# A helical minibinder against a GNAT family N-acetyltransferase

The surface that the binder covers on this GNAT family N-acetyltransferase is formed by two helices and their neighbouring loops. Exposed tryptophan and leucine side chains lie among polar and charged groups, facing the first and third helices of a 92-residue minibinder. All structures here come from modelling, and the effects on binding are predicted from them, not measured.

Target sequence: MTSEPGVTSANASIRARIVWTIVLGFAADPLMRWSWPDPGQYLGSMTQFINACGGRAFEHGTAYVAADSRAAALWLPPGVQQDEDALDAIMALSLRPEISEHMVHLRQGMAEHHPSEPHWYLPVIAVDPNWAGQGLGTLLMKYALQRCDEQGIAAYLESSDPENIPFYQRHGFKIIGEIQHGCSPPLTPMLRKAY

Starting binder sequence: DEEVEEELKEELNELAEKFLELLQKSARFFKNKNNDEEEEEIERKMEELREEFKEFREKLEEKGGSDLTETFDELAELFEYYPESFRERKRR

This is the structural model for those sequences.
Amino acid sequence: MTSEPGVTSANASIRARIVWTIVLGFAADPLMRWSWPDPGQYLGSMTQFINACGGRAFEHGTAYVAADSRAAALWLPPGVQQDEDALDAIMALSLRPEISEHMVHLRQGMAEHHPSEPHWYLPVIAVDPNWAGQGLGTLLMKYALQRCDEQGIAAYLESSDPENIPFYQRHGFKIIGEIQHGCSPPLTPMLRKAY
Amino acid sequence: DEEVEEELKEELNELAEKFLELLQKSARFFKNKNNDEEEEEIERKMEELREEFKEFREKLEEKGGSDLTETFDELAELFEYYPESFRERKRR
Repeated sequence: MTSEPGVTSANASIRARIVWTIVLGFAADPLMRWSWPDPGQYLGSMTQFINACGGRAFEHGTAYVAADSRAAALWLPPGVQQDEDALDAIMALSLRPEISEHMVHLRQGMAEHHPSEPHWYLPVIAVDPNWAGQGLGTLLMKYALQRCDEQGIAAYLESSDPENIPFYQRHGFKIIGEIQHGCSPPLTPMLRKAY
Repeated sequence: DEEVEEELKEELNELAEKFLELLQKSARFFKNKNNDEEEEEIERKMEELREEFKEFREKLEEKGGSDLTETFDELAELFEYYPESFRERKRR
């Protein structure tokens, strides 16, 4: 590779490829495994889930990719909401009844931790497991956070995998709580203050 | 019938579990120092799983009208993408 193009904004023509990267990258995620413990159920639900939680990034040009879409981050700009109706629909369709109450509380906890000030939100960042260990997540994160810094706007996320917390901390995110209900794994809201 | 559909569901979950295990193995392979034996094992497992996917598709076609067809189609598409991703990383 003679030159690395770095990070680009994805357009709609590569949405399916990005979804595949995310599905592969989240396959071992503790929250995803808890939500859809049967792997077939996971694979059958994730496209709708990804589009509901982060798909509006494509409309805003804030779906960032690296390494020919083998790494992707779906960012929602300040004021842009997830597709709540689509989230409700996929949750009602796919979750086991015994965890539905717990998921409601988790979603309430996420809503309660969202900052009241303007902020960028990162619902999804993933690297294809075949491309792990090459700093691609760092590349995506630095690209997006440069924009946050230029605007003087905070960045917010919830970490679903405790092993990723050190990664977010290295980029200036600080833990601001813990979201957990019943038998759910923990979900860690983290905030990077505006400068 | 319900009993046949439930058996197919279990079999699909087994395919998906094998695929997830393969993903974890390849992730560790690329994070660690590579060696030819691990690469050959991953390639062998990819080919074995490809045959199992083909066999399962034939079962779905023979049964007709399974609720699992759409889920299987998505899994199969991911699995067709995965070997390409693995081999491209190896070439770099």

Substitutions are always in the binder. Each trial is compared with the working design, the best one so far.

## Trial 1: Y81E + S85Y

In helix 3, binder Y81 lies against target W20 and L24 and hydrogen-bonds to D128, while binder S85 bonds to target D128, N130 and W131. The modelled interaction gets much weaker, and the starting design stays. No reliable pose emerges. Glutamate may be a poor partner for a nonpolar patch beside an aspartate, and tyrosine may crowd the loop.

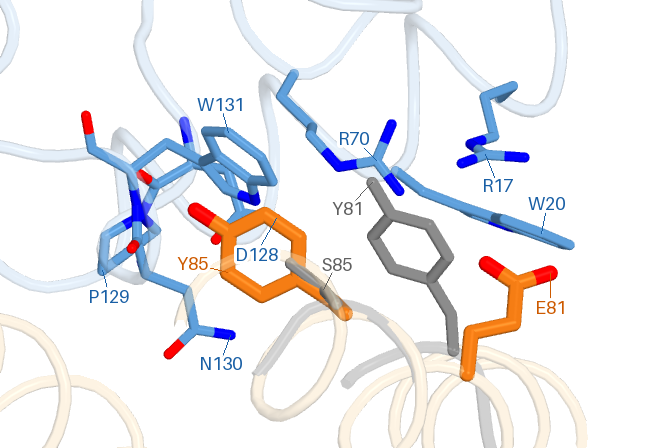
Y81E + S85Y overlaid on the earlier pose near target W20, D128 and W131, with old side chains gray, new ones orange and target residues blue. Dashes in these pictures mark polar contacts in a single prediction; the text follows the consensus of the predictions, so the two can differ.

## Trial 2: F30S + E74R

Binder F30 rests on target N130, and binder E74 only grazes target L43, G44 and T47. The pair is predicted to be tolerated, without a gain, and is not kept. S30 hydrogen-bonds to the backbone of target N130 and A132, while R74 remains peripheral. Hydrogen bonds lost elsewhere, including that of binder Y81 to target D128, may offset the new ones.

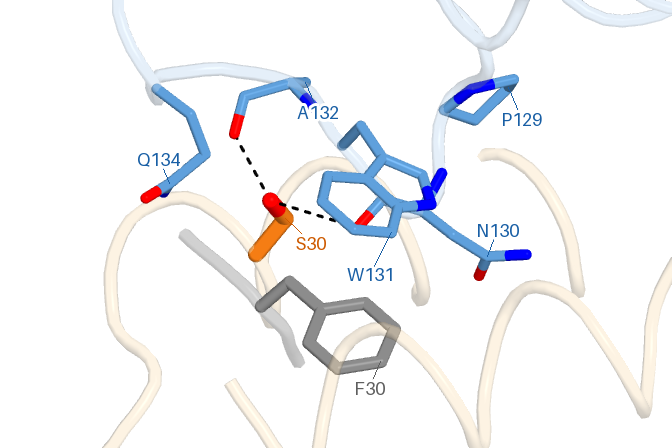
F30S beside target N130, W131, A132 and Q134.

## Trial 3: L78I + E88A

Binder L78 touches target W20 and L24. Binder E88 contacts target W131 and forms a salt bridge with R70, but also lies near the like-charged D68. The modelled interaction gets stronger, and this becomes the working design.

I78 adds target V23 to its contacts, A88 hardly reaches the target, and binder Y81 gains a hydrogen bond to target T21. A better fit of the branched side chain, relief of charge repulsion, or both could be responsible.

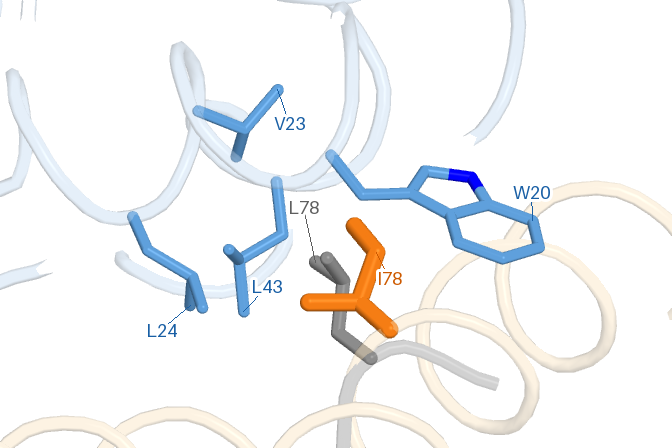
L78I among target W20, V23, L24 and L43.

## Trial 4: Y82Q + S85K

Binder Y82 now only brushes target N130, whereas binder S85 retains its bonds to target D128, N130 and W131. These substitutions are predicted to be severely damaging and are dropped. The variant cannot be placed with confidence. Lysine could in principle pair with target D128, but like tyrosine it may be too large here.

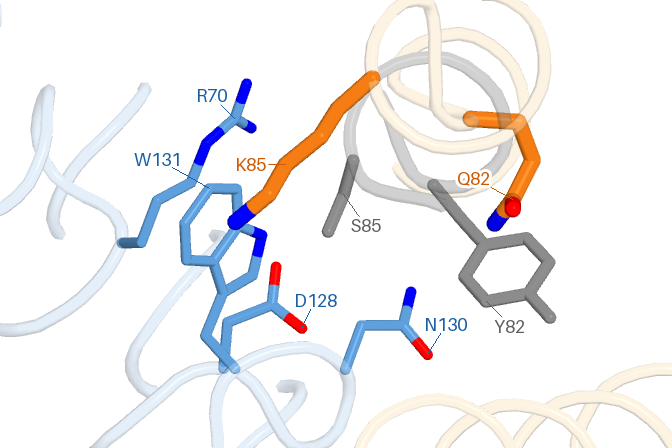
Y82Q + S85K overlaid on the earlier pose near target R70, D128, N130 and W131.

## Trial 5: E17D + A27K + E77N

Binder E17, A27 and E77 touch target P39, P129 and W20, respectively. The modelled interaction hardly changes, so the working design stands. All three contacts survive, and K27 also reaches target A132. These positions seem to allow some variety in length or charge.

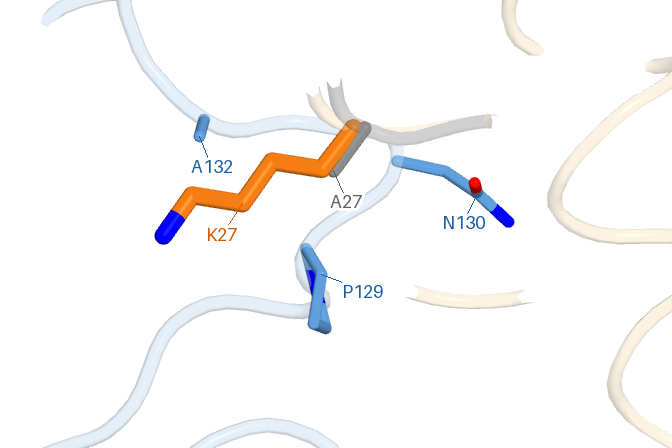
A27K beside target P129, N130 and A132.

## Trial 6: A16K + I78V + R89S

Binder A16 meets target P39, and binder I78 covers target W20, V23 and L24. Binder R89 bonds to the backbone of target N130 and lies along W131 and Q134. A much weaker modelled interaction rules out the combination, which has no dependable pose. Shortening two side chains may strip away packing, and lysine may crowd the proline, but the effects cannot be separated.

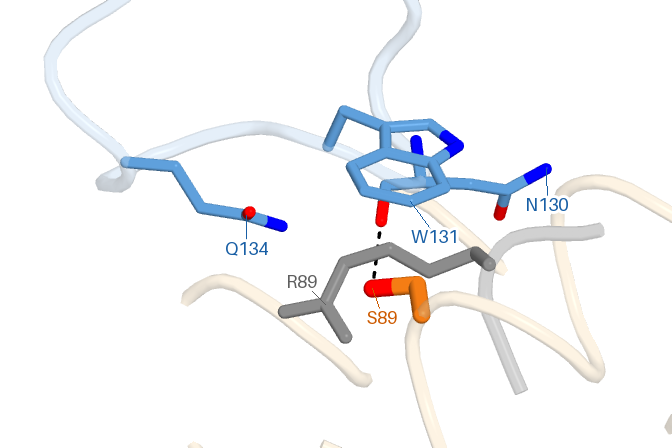
R89S near target N130, W131 and Q134.

## Trial 7: M46I + S85G

Binder M46, in helix 2, has no lasting contact with the target, while binder S85 bonds to target D128, N130 and W131. The pair is predicted to be highly advantageous, and both substitutions enter the working design.

G85 hydrogen-bonds through its backbone to target W131. Binder Y81 now rests against target T21 but loses its bonds to R70 and D128. Removing the serine side chain plausibly lets the helix settle closer to the loop, which would outweigh the lost hydrogen bonds. I46 stays away from the interface, though it could contribute through the binder's fold.

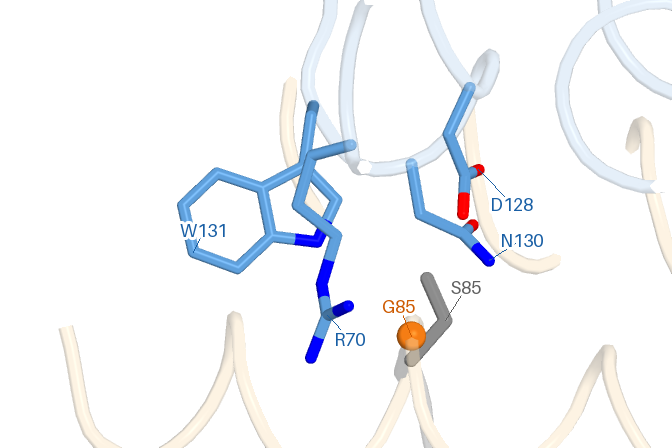
S85G beside target R70, D128, N130 and W131.

## Trial 8: F19M + S26N + L75I

Binder F19 spans target L24 and L43, binder S26 hydrogen-bonds to target N130, and binder L75 touches target L43. The modelled interaction gets far weaker, and none of these is retained. No convincing pose is found. Each substitution roughly preserves polarity, so shape may be the difficulty.

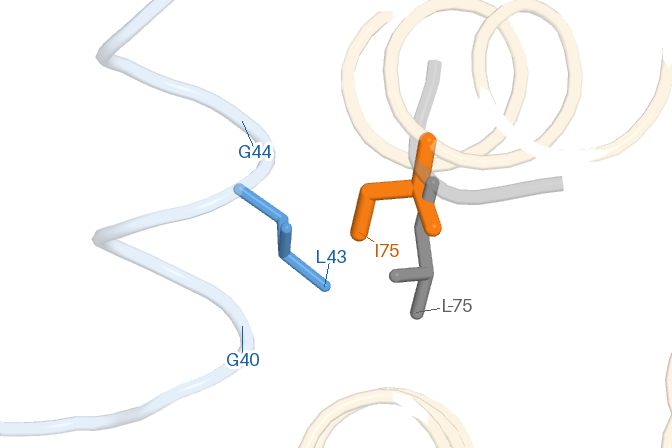
L75I near target G40, L43 and G44.

## Trial 9: A27L + Y81A

Binder A27 touches target P129 and makes a backbone hydrogen bond to N130. Binder Y81 nestles among target R17, W20, T21 and L24, bonding to T21. Predicted to be very damaging, the pair is discarded, and its placement is uncertain. Since position 27 has already accommodated lysine, loss of the tyrosine's broad contact is the likelier cause.

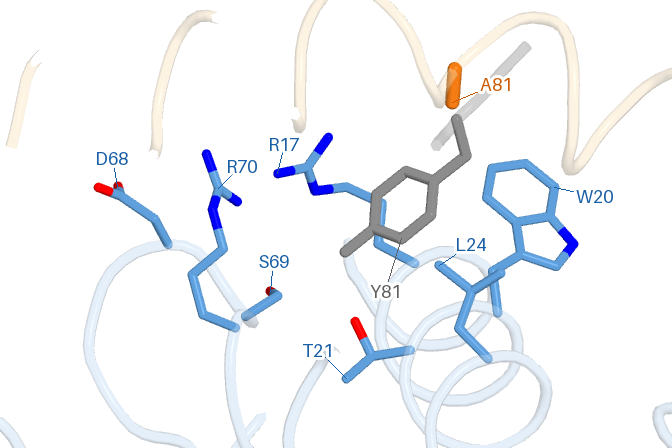
A27L + Y81A overlaid on the earlier pose, showing Y81A near target R17, W20, T21 and L24.

## Trial 10: N13L + L23P + E84R

Binder N13 bonds to the backbone of target G40, binder L23 contacts target L24 and P129, and binder E84 forms a salt bridge with target R17. The modelled interaction weakens sharply, leaving the working design in place. The model settles on no clear pose. Any of the three could be responsible: leucine lacks a hydrogen-bonding side chain, proline disrupts helices, and arginine would repel target R17.

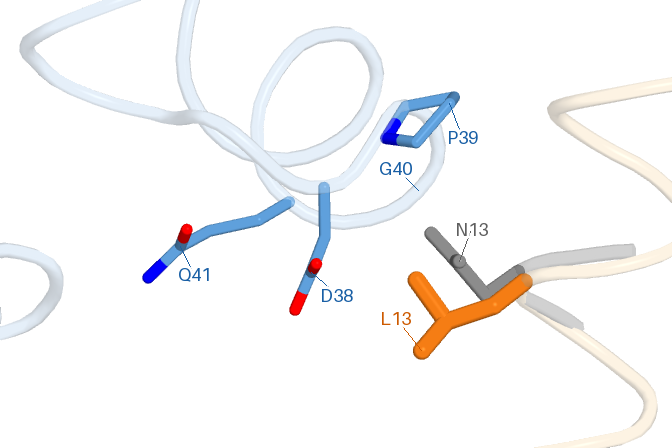
N13L near target D38, P39, G40 and Q41, with the variant overlaid on the earlier pose.

## Trial 11: F19W + L23I + A88L

Binder F19 and L23 share target L24, with F19 also reaching target L43 and L23 reaching target P129. Binder A88 skims target W131. The set is predicted to be strongly damaging and is not adopted. The new residues keep the same partners, and binder Y82 even gains contact with target N130, so the contacts do not explain the result.

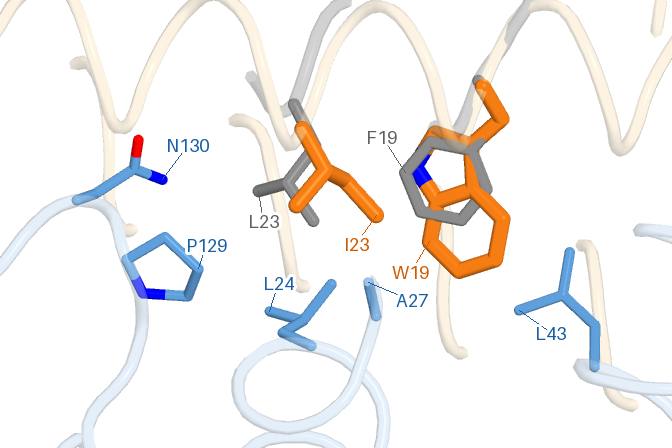
F19W + L23I near target L24, A27, L43 and P129.

## Trial 12: N13R + Y81L

Binder N13 bonds to the backbone of target G40, and binder Y81 contacts target R17, W20, T21 and L24. The modelled interaction gets considerably weaker, so both are set aside. R13 forms a salt bridge with target D38, but L81 retains only target R17, and binder S26 loses its bond to target N130. A nonpolar side chain alone apparently cannot replace the ring and its polar tip.

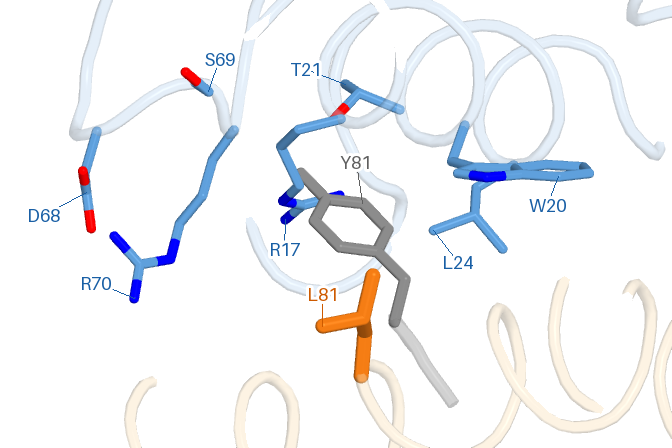
Y81L near target R17, W20, T21 and L24.

## Trial 13: N13F + L75M + I78M

Binder N13 bonds to target G40, binder L75 meets target L43, and binder I78 covers target W20, V23 and L24. The prediction is again for heavy damage, and the working design is unchanged. F13 lies against target D38 and P39 without the hydrogen bond. M75 keeps its partner, M78 trades target L24 for L43, and binder E84 loses its salt bridge to target R17. The lost polar links or the flexibility of methionine may be costly.

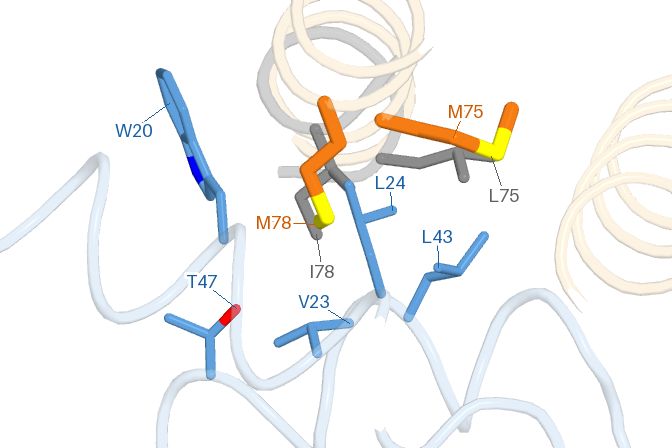
L75M + I78M near target W20, V23, L24 and L43.

## Trial 14: F30L + G85Y

Binder F30 rests on target N130, and the backbone of binder G85 bonds to target W131. A far weaker modelled interaction follows, with no trustworthy pose, and the pair is rejected. Position 30 has tolerated serine, whereas every variant with a large residue at 85 has fared badly, which points to crowding at the loop.

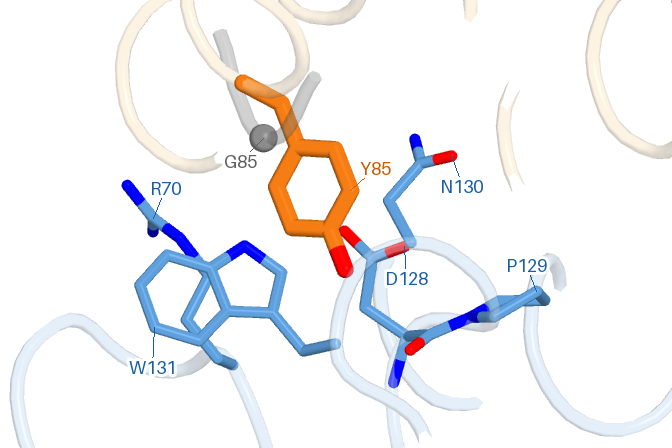
G85Y near target D128, N130 and W131, with the variant overlaid on the earlier pose.

## Trial 15: E17D + L75A + Y82F

Binder E17 touches target P39, binder L75 touches target L43, and binder Y82 touches target L24. Together the substitutions are predicted to be advantageous, and all three join the working design.

D17 and A75 keep their partners, while F82 makes only glancing contact with target L24 and N130. Binder I78 now reaches target L43, and binder R92 bonds to target Q134. The smaller residue at 75 may let its neighbours settle, though no substitution can be credited alone.

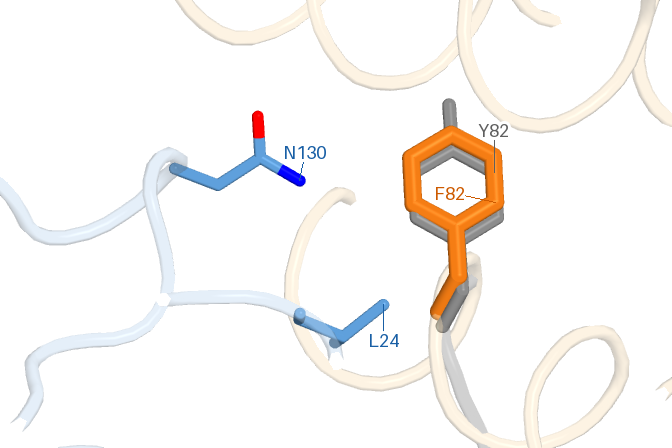
Y82F near target L24 and N130.

## Trial 16: E74L + Y81H

Binder E74 lies against target G44 and T47, bonding to T47. Binder Y81 contacts target W20 and L24 and hydrogen-bonds to R17, T21 and R70. The pair is predicted to be tolerated but, offering no improvement, is not carried forward. L74 keeps the packing without the bond. H81 loses target R17 but retains W20, L24 and the bonds to T21 and R70, suggesting that another polar ring can do much of tyrosine's work.

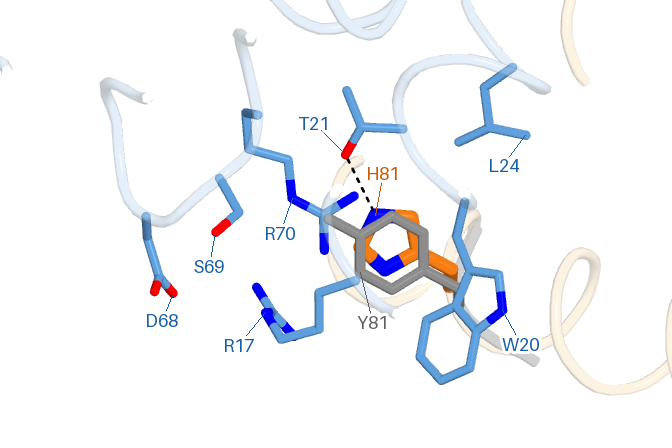
Y81H among target W20, T21, L24 and R70.

## Trial 17: Q24I + Y81H

Binder Q24 lightly touches target A27 and A28, and binder Y81 again sits among target R17, W20, T21, L24 and R70. The modelled interaction gets weaker, and the working design is retained. I24 makes no persistent contact. H81 bonds to target R17, T21 and R70 but no longer reaches L24. Either Q24I is unfavorable, or histidine carries a cost that E74L masked in the previous trial.

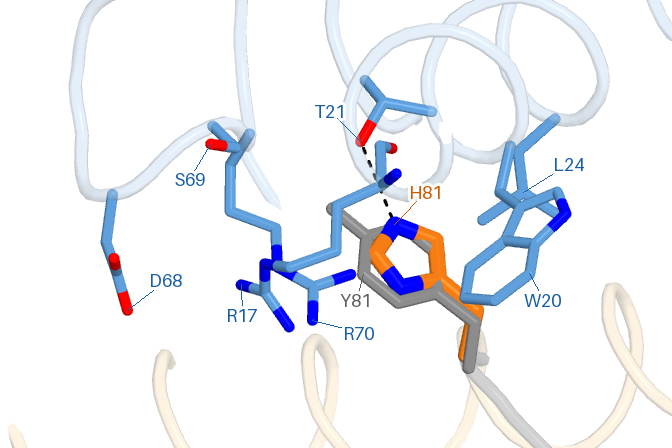
Y81H beside target R17, W20, T21 and R70.

## The resulting design

The best design comes from trial 15 and carries E17D + M46I + L75A + L78I + Y82F + S85G + E88A. Its modelled interaction is much stronger than that of the starting design, and its interface is predicted with confidence.

Final binder sequence: DEEVEEELKEELNELADKFLELLQKSARFFKNKNNDEEEEEIERKIEELREEFKEFREKLEEKGGSDLTETFDEAAEIFEYFPEGFRARKRR

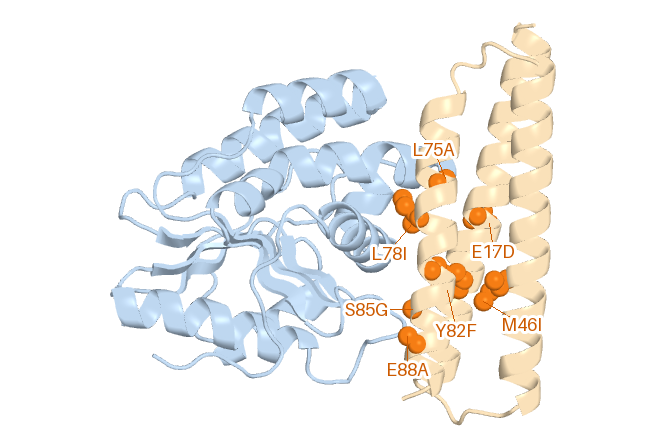
The final complex, with the target pale blue, the binder pale orange and side chains that differ from the start as orange spheres.

## What this target wants from a binder

The predictions favor a closely fitted nonpolar centre, with binder F19, L23 and I78 covering the patch formed by target W20, V23, L24 and L43. Alanine suffices at binder position 75. Position 81 appears to need a ring that can hydrogen-bond, with tyrosine the best supported. Position 85 favors glycine, probably for a close approach to the target loop around W131.

Polar contacts border this centre: binder N13 with target G40, binder S26 and R89 with target N130, and binder E84 with target R17 and R70. Binder positions 17, 27, 30, 74 and 77 appear more permissive.

The predictions argue against bulk at 85, loss of the ring at 81 and proline within helix 1, and they caution against reshaping 19 and 23 or placing an acid near target D68. Because every trial combines substitutions, these preferences are inferences, best supported at 81 and 85, where several variants agree.